Side-chain changes in a minibinder against peptidoglycan-associated lipoprotein

The surface this binder covered centred on one helix of the target and the strand and loop residues around it, a mix of nonpolar, polar and charged side chains. The target was peptidoglycan-associated lipoprotein from Alphaproteobacteria, and the binder was a three-helix design of 63 residues. Nothing was tested at the bench, so every structure and effect on binding here is a model's prediction.

Target sequence: MYIFKTISAFIFSIFFLYSCTQQGAMEDVTTGLYEKGEMSYLDKQMTIPAKVYFDYDQYLITDMAQNTLDMQITWLEANPSKYILIEGHCDERGTREYNLALGERRANAVIEYLSSMGIAEGRLNTVSYGKERPDMEGSYSDAWQKNRRSVTTVDVDR

Starting binder: MTKEETVKEFLKFAKQFLNDEDFEQFKKMIEEYAKFNDSDNSEEIIQLMLAQLITFMARKARQ

This is the structural model for those sequences.
């Protein structure tokens, strides 16, 4: 059946790419690409998104966030020696103290998702920056949207 | 081609692999993703959207 062949080809392609990323990309690609806290693809052609986004005043992992985190899990499984720091961030609204706690909750929600999918908790740490490190400055909807995020970074100190 | 045109063409391609309900969910997700992605390299954008589609289909198969 063409449908099964097409699905099998997609699954095989994913598995094949996963196998390729495990074989040798780790030796030369680490410098510079992980310094900013974004994950890079290991075979030159693909960047895995480091950021997931949240709705206002929430720390729920949305469908878009789950899809992005699943891509990160594939990378983490291909790079078992890497330790990860999850940064929690908020938009400007509310007190610094409130947003520090919200950022921590967002980072913890990400860690819970990653560990539920099999990533060892010993590889994962959190930090919250609250509203102190905006990705986009400004008091408007688009800026707030970009600031409500977690950022998966490689912990180069480990 | 512009990023908007690239996304539209990719969504035409992606529709072949998804039922109507899943496609609408994926479309919303990809449009949101494109908004947050600042790349102006069409090849990179297409490869990322393809990875998103493959990941999305795998998630749906597990449900």
């Amino acid at each position: 059946m063409y449908i099964f062949k097409t699905i099998s080809a997609f699954i095989f392609s994913i598995f094949f790419l996963y196998s390729c990323t495990q074989q040798g990309a780790m030796e030369d690609v680490t410098t510079g690409l992980y310094e900013k806290g974004e994950m890079s693809y290991l075979d030159k052609q693909m960047t895995i998104p480091a950021k997931v986004y949240f709705d206002y005043d929430q720390y729920l992992i949305t469908d878009m966030a789950q899809n992005t985190l699943d891509m990160q899990i594939t990378w983490l499984e291909a790079n078992p020696s890497k330790y990860i720091l999850i940064e929690g961030h908020c938009d400007e609204r509310g007190t610094r103290e409130y947003n520090l706690a919200l950022g921590e909750r967002r980072a913890n929600a990400v860690i819970e998702y990653l560990s539920s999918m099999g990533i060892a908790e010993g590889r994962l740490n959190t930090v919250s920056y609250g509203k102190e490190r905006p990705d986009m400055e400004g008091s408007y909807s688009d800026a707030w949207q970009k600031n409500r995020r977690s950022v998966t970074t490689v912990d180069v100190d480990r | 081609m512009t990023k908007e045109e690239t996304v539209k063409e990719f969504l035409k391609f992606a529709k072949q692999f998804l039922n109507d309900e899943d496609f609408e969910q994926f479309k919303k997700m990809i449009e949101e993703y494109a908004k947050f992605n600042d790349s102006d390299n069409s090849e990179e954008i297409i490869q990322l959207m393809l990875a998103q589609l493959i990941t999305f289909m795998a998630r749906k198969a597990r449900q």

Each variant was built on and compared with the best design so far, which I'll call the template. Substitutions were always in the binder, and target residues are labelled as such.

The first variant combined M29F, K35L, L50F and Q52N. M29 had rested on target M64 and N67, while Q52 had hydrogen-bonded to target N67 and lain against target M71. K35 and L50 had only grazed target K146 and F10, respectively. The thing to know about this set is that it greatly weakened the predicted interaction. The binder could not be placed reliably, so no single substitution can be blamed.

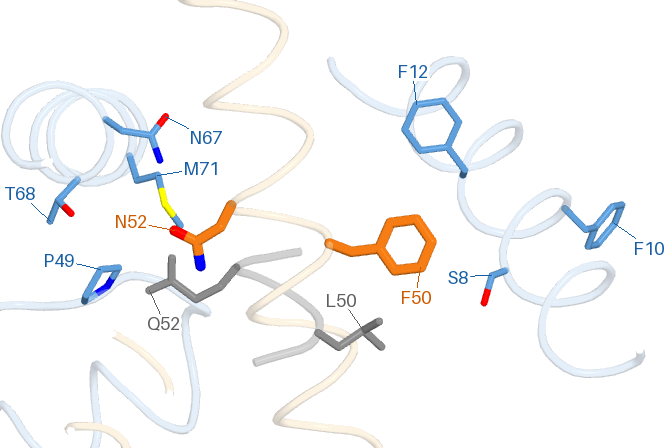
Q52N and L50F near target F10, N67 and M71, with old side chains gray, new ones orange and target residues blue. The close-ups each come from a single predicted structure, whose polar contacts are dashed; the text counts only contacts that most of the models share.

Q52M and R59M replaced the glutamine bonded to target N67 and an arginine that had hydrogen-bonded to target Q66 and formed a salt bridge with target D70. According to the prediction, the pair made the binder far worse at holding the target. No dependable pose emerged, but methionine lacks arginine's charge, so losing that bridge is a plausible cause.

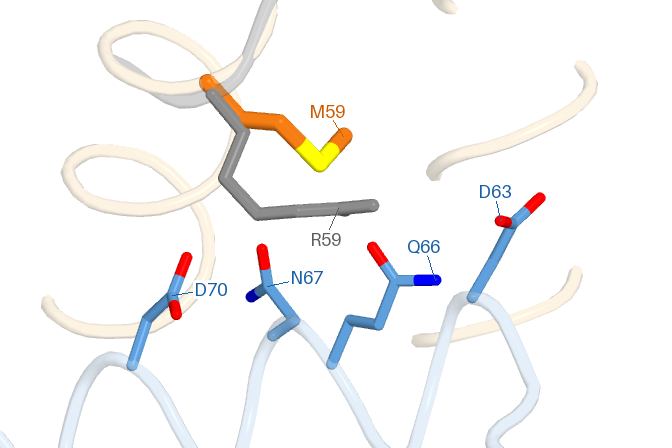
R59M, laid onto the template's pose, near target Q66, N67 and D70.

Q25S shortened a second-helix residue that had only brushed target D63. Under Q25S, predicted binding was better, and this became the template. The serine made no lasting contact, but binder E44 gained a hydrogen bond to target Y41, so the benefit was probably indirect.

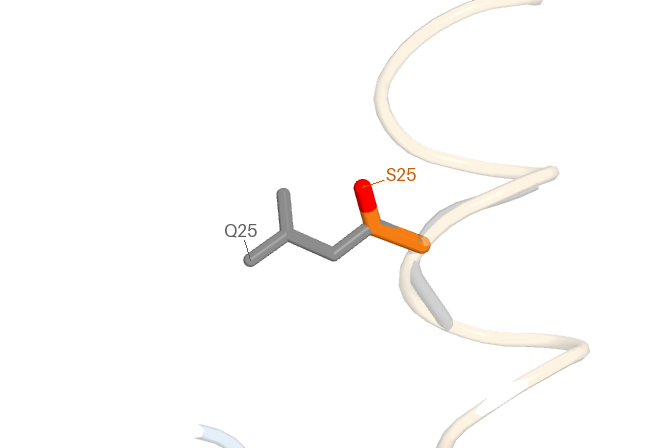
Q25S, with the old binder laid onto the new pose and no target residue close enough to draw.

L48V and Q52S trimmed the third helix, where L48 had sat on target T47 and P49 and Q52 had bonded to target N67. I'd call the pair about neutral for predicted binding, and it was not kept. In a shifted pose, V48 had the same partners and S52 retained only the backbone hydrogen bond, while binder R59 stopped pressing on target D70. The smaller side chains apparently sufficed without adding anything.

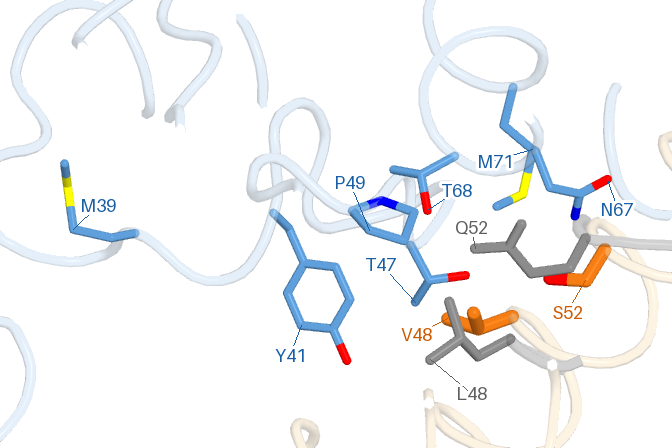
L48V and Q52S near target T47, P49 and N67.

D38P and F56K changed a loop aspartate that had paired with target K146 and a third-helix phenylalanine with a backbone hydrogen bond to target N67. The thing to know about these two is that they sharply weakened the modelled interaction. There was no trustworthy pose to inspect. Proline removed a charge and restricted the loop, while lysine may have disturbed the binder's own packing.

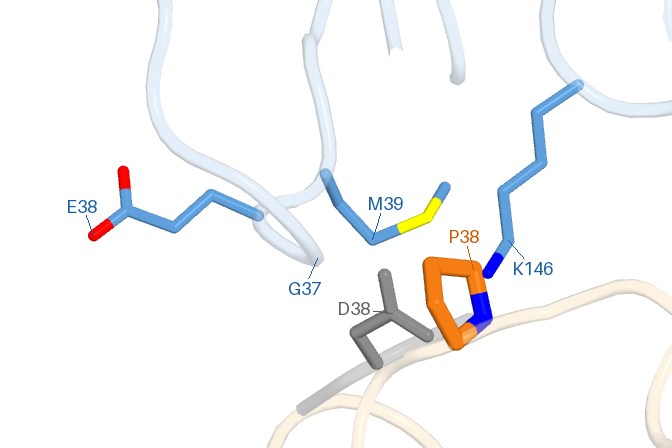
D38P near target M39 and K146.

E32N, F36Y, Q47D and I54Y came together. E32 had leaned on target M64, and F36 had nestled among target Y53, M64, Q145 and K146. Q47 and I54 had skimmed target T47 and I14, respectively. According to the prediction, this set left the binder much worse at holding the target. The model found no convincing placement, so contacts cannot explain the loss.

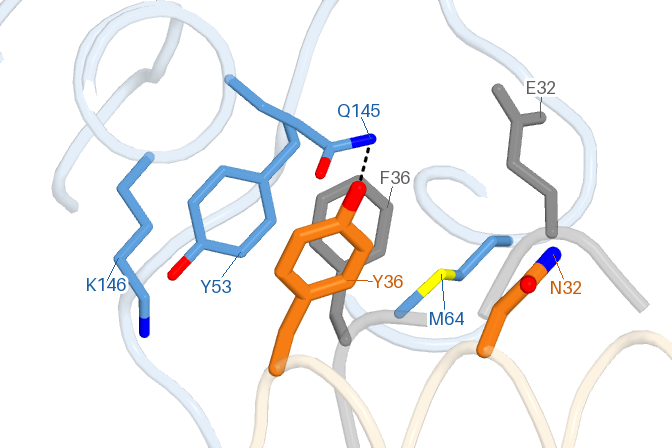
F36Y and E32N near target Y53, M64, Q145 and K146.

F36L and A51L changed that same phenylalanine and a third-helix alanine that had hardly reached target T47 and M71. Under this pair, computed binding was better, and both joined the template. L36 kept target Y53, Q145 and K146 but let go of target M64, and L51 settled on target M71. The pose moved, separating binder E44 from target Y41 and binder L48 from target T47. Leucine against methionine is a good nonpolar match and may have outweighed those losses, though neither substitution was tried alone.

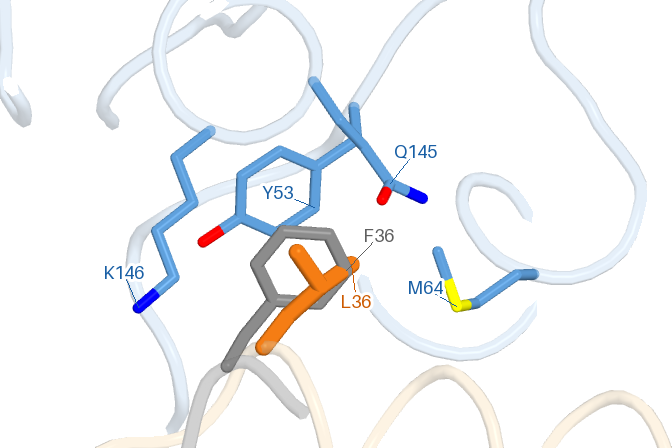
F36L, with the old binder laid onto the new pose, near target Y53, M64, Q145 and K146.

L48W put tryptophan where leucine had rested on target P49. I'd call it a heavy loser for predicted binding. The ring only grazed target T47 and P49, and the binder shifted, bringing its Q47 onto target T47 and the backbone of target Q45. Tryptophan was probably too bulky to lie snugly on this loop.

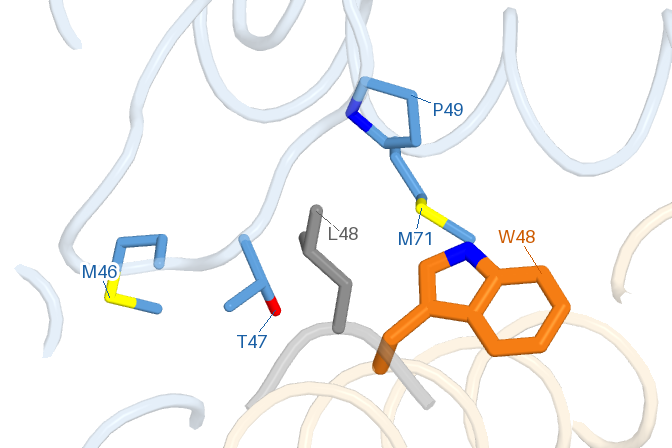
L48W near target T47, P49 and M71.

L48F and L51K replaced the leucines on target P49 and M71, respectively. The thing to know here is that the predicted interaction became far weaker. Yet in the altered pose F48 met target T47 and P49, K51 still met target M71, and binder Y33 reached target M64. A charge beside methionine or extra bulk at 48 could have been the cost.

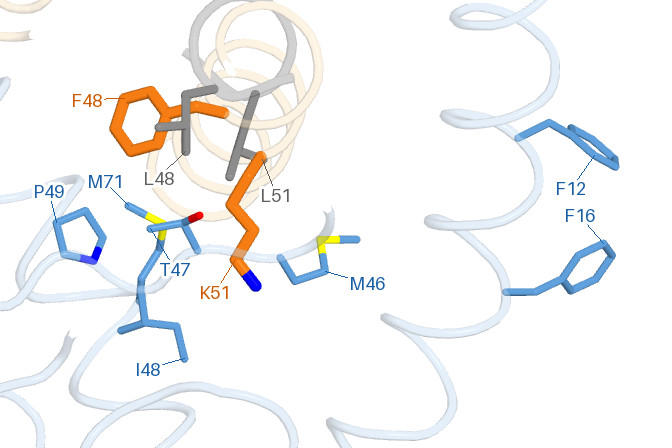
L51K and L48F near target T47, P49 and M71.

I54W and R59G changed an isoleucine with no regular partner and the arginine that had hydrogen-bonded to target Q66 and N67 and lain against target D70. According to the prediction, they made the binder far worse at holding the target. As the pose shifted, W54 found target S8 and F12, and contacts formed elsewhere with target M39 and T47, but G59 held nothing. I suspect these gains could not replace the arginine, and glycine also tends to destabilize helices.

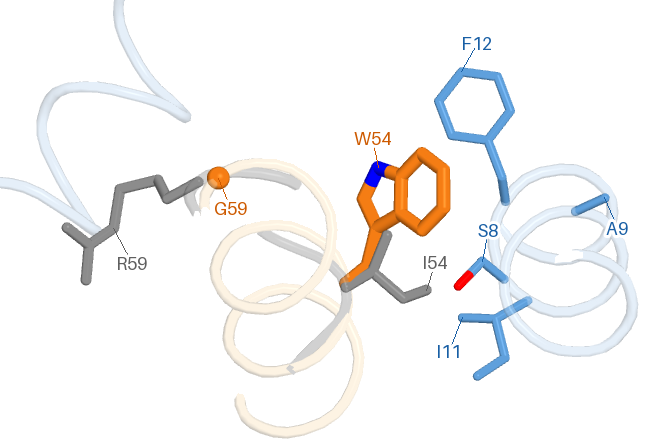
R59G and I54W, with the old binder laid onto the new pose and target S8, A9, I11 and F12 drawn.

E32P altered a second-helix glutamate that had lain against target M64. Under E32P, modelled binding was much worse. The contact disappeared and the binder moved. Proline cannot donate the backbone hydrogen bond a helix needs, so it may also have distorted this stretch.

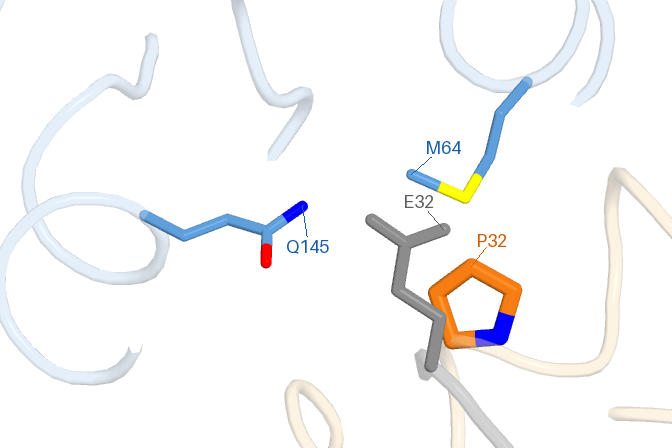
E32P near target M64 and Q145.

L48V and Q52S then returned on the template carrying L36 and L51. Here L48 had touched target P49, and Q52 had bonded to target N67 and leaned on target M71. I'd call the pair a winner for predicted binding this time, and it was carried forward. With the pose adjusted, V48 covered both target T47 and P49, while S52 kept the backbone bond to target N67 and the contact with target M71. Since the pair had been neutral earlier, its value apparently depended on context, perhaps because the larger L51 favored smaller neighbours.

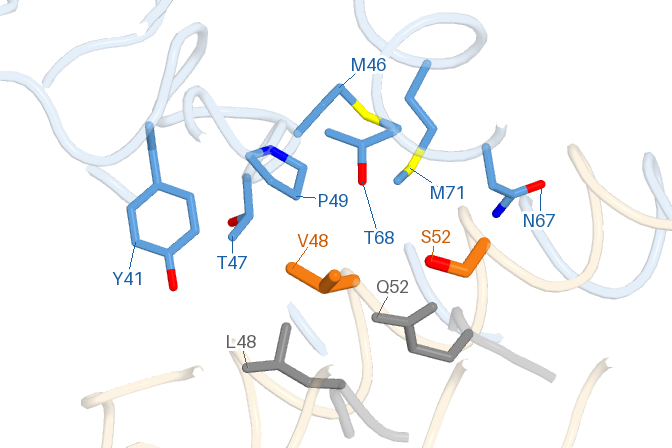
Q52S and L48V near target T47, P49, N67 and M71.

L36F and Q47K restored phenylalanine where leucine had met target Y53, Q145 and K146, and replaced a glutamine hydrogen-bonded to target T47. The thing to know about this pair is that it greatly weakened the computed interaction. The pose changed, F36 regained target M64, and K47 touched target T47 without the hydrogen bond. Phenylalanine had served in earlier templates, so the lysine or the changed surroundings may have been responsible.

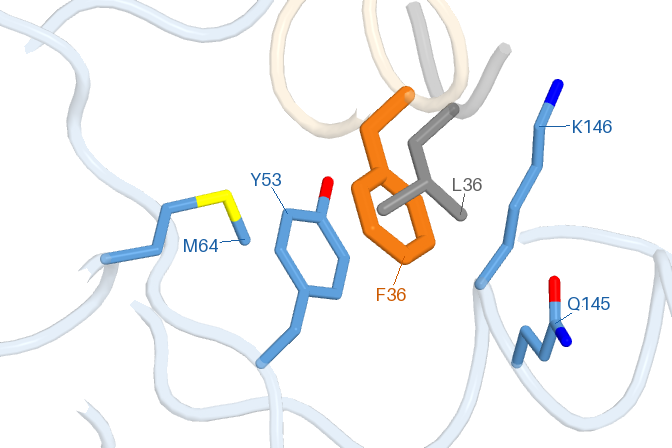
L36F near target Y53, M64, Q145 and K146.

L36D put an acid in place of the leucine on target Y53, Q145 and K146. According to the prediction, it made the binder far worse at holding the target. D36 scarcely reached target Y53 and K146, and in the shifted pose binder D38 lost its salt bridge to that lysine. Despite the nearby positive charge, this spot seemed to need nonpolar surface.

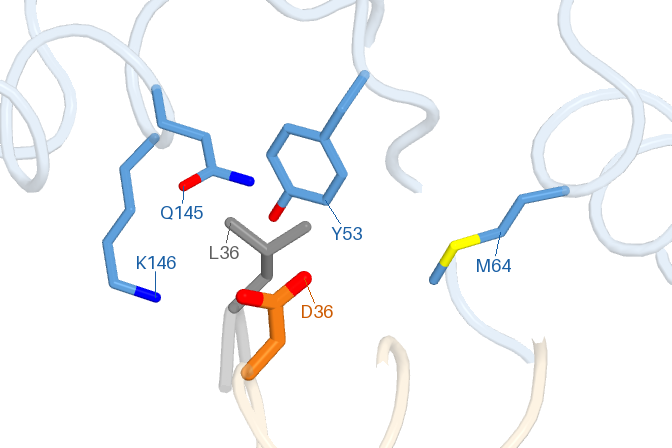
L36D near target Y53, Q145 and K146.

F13I, M29V, E44W and R62K spanned all three helices. F13 had lacked a steady partner, M29 had rested on target M64 and N67, E44 had met target T47, and R62 had paired with target D70. Under this set, predicted binding was much worse. V29 kept its partners and added target D63, but I13 and W44 held nothing, and K62 only brushed target E77. Binder Y33 gained contacts in the new pose, while binder S52 and T55 came off target N67 and binder L36 off target K146. That rearrangement and the lost salt bridge may both have mattered.

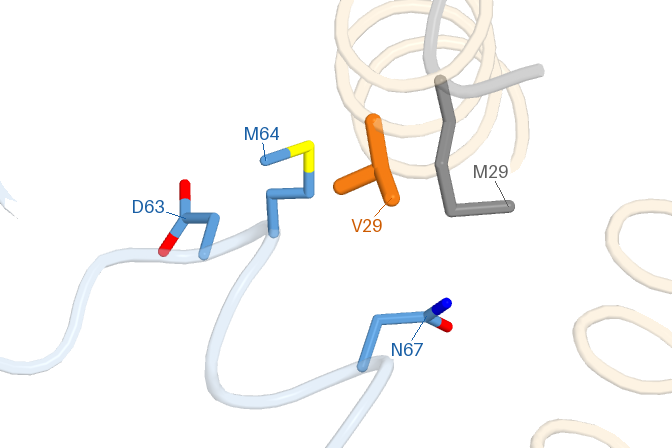
M29V near target D63, M64 and N67.

L36N swapped the leucine on target Y53, Q145 and K146 for a neutral amide of similar size. I'd call it a loser for predicted binding, by a wide margin. N36 touched target Y53 and hydrogen-bonded to target K146, but the pose moved and binder D38 again lost its salt bridge. Together with L36D, this suggested that polarity was the trouble, with or without charge.

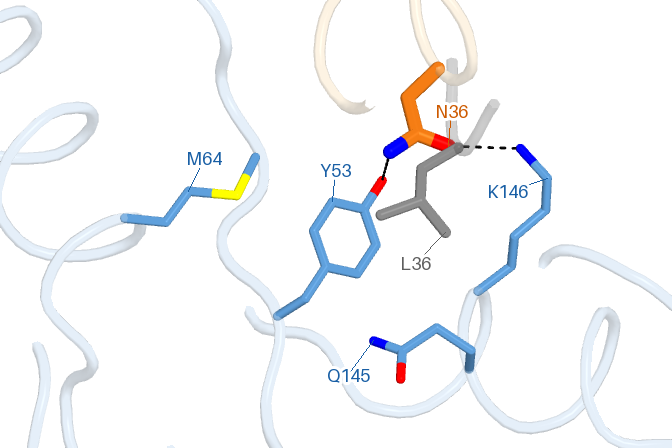
L36N near target Y53, Q145 and K146.

K8E, Y33W, K35R and N37S arrived as a group. K35 had hydrogen-bonded to target Q145, Y33 had skimmed target M64, and K8 and N37 had made no lasting contact. The thing to know about this group is that it strengthened the predicted interaction, so it became the template. In a shifted pose, R35 kept the hydrogen bond and added a salt bridge to target D142. W33 only grazed target P49 and M64, and E8 and S37 had no steady partners. Arginine's longer reach is the likeliest explanation, though no variant isolated it.

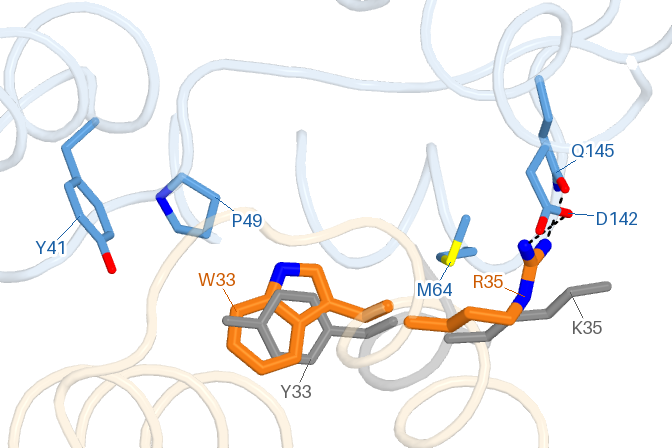
K35R and Y33W near target P49, M64, D142 and Q145.

That was the best design overall. It carried K8E, Q25S, Y33W, K35R, F36L, N37S, L48V, A51L and Q52S, had a confidently modelled interface, and was predicted to bind far better than the start.

Final binder: MTKEETVEEFLKFAKQFLNDEDFESFKKMIEEWARLSDSDNSEEIIQVMLLSLITFMARKARQ

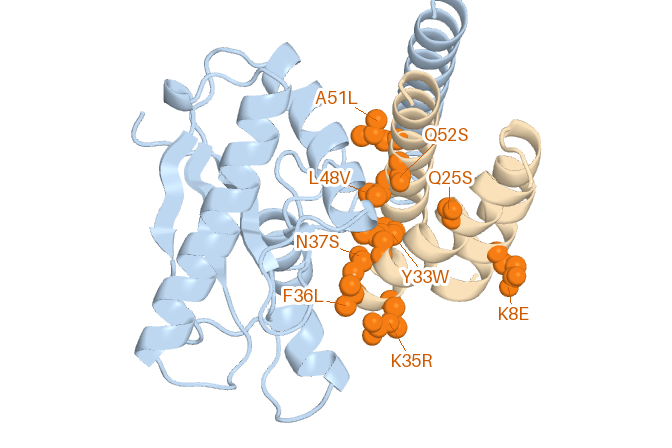
The final complex, with the target pale blue, the binder pale orange and side chains that differ from the start as orange spheres.

For this target, the predictions favored moderate nonpolar side chains at the packing positions: methionine at 29 on target M64, leucine at 36 on target Y53 and Q145, valine at 48 on target T47 and P49, and leucine at 51 on target M71. Binder S52, T55, F56 and R59 gathered around target N67, although the small V48 and S52 paid off only once L36 and L51 were present. Complementary charges flanked these contacts, with binder R35, D38 and R59 meeting target D142, K146 and D70, respectively, while binder E32 and E44 hydrogen-bonded to target Q145 and Y41.

The clearest things to avoid, going by the predictions for single substitutions, were aspartate or asparagine at 36, tryptophan at 48 and proline at 32. Every variant that removed R59 or D38 also fared badly, though always alongside another change, so I would keep both.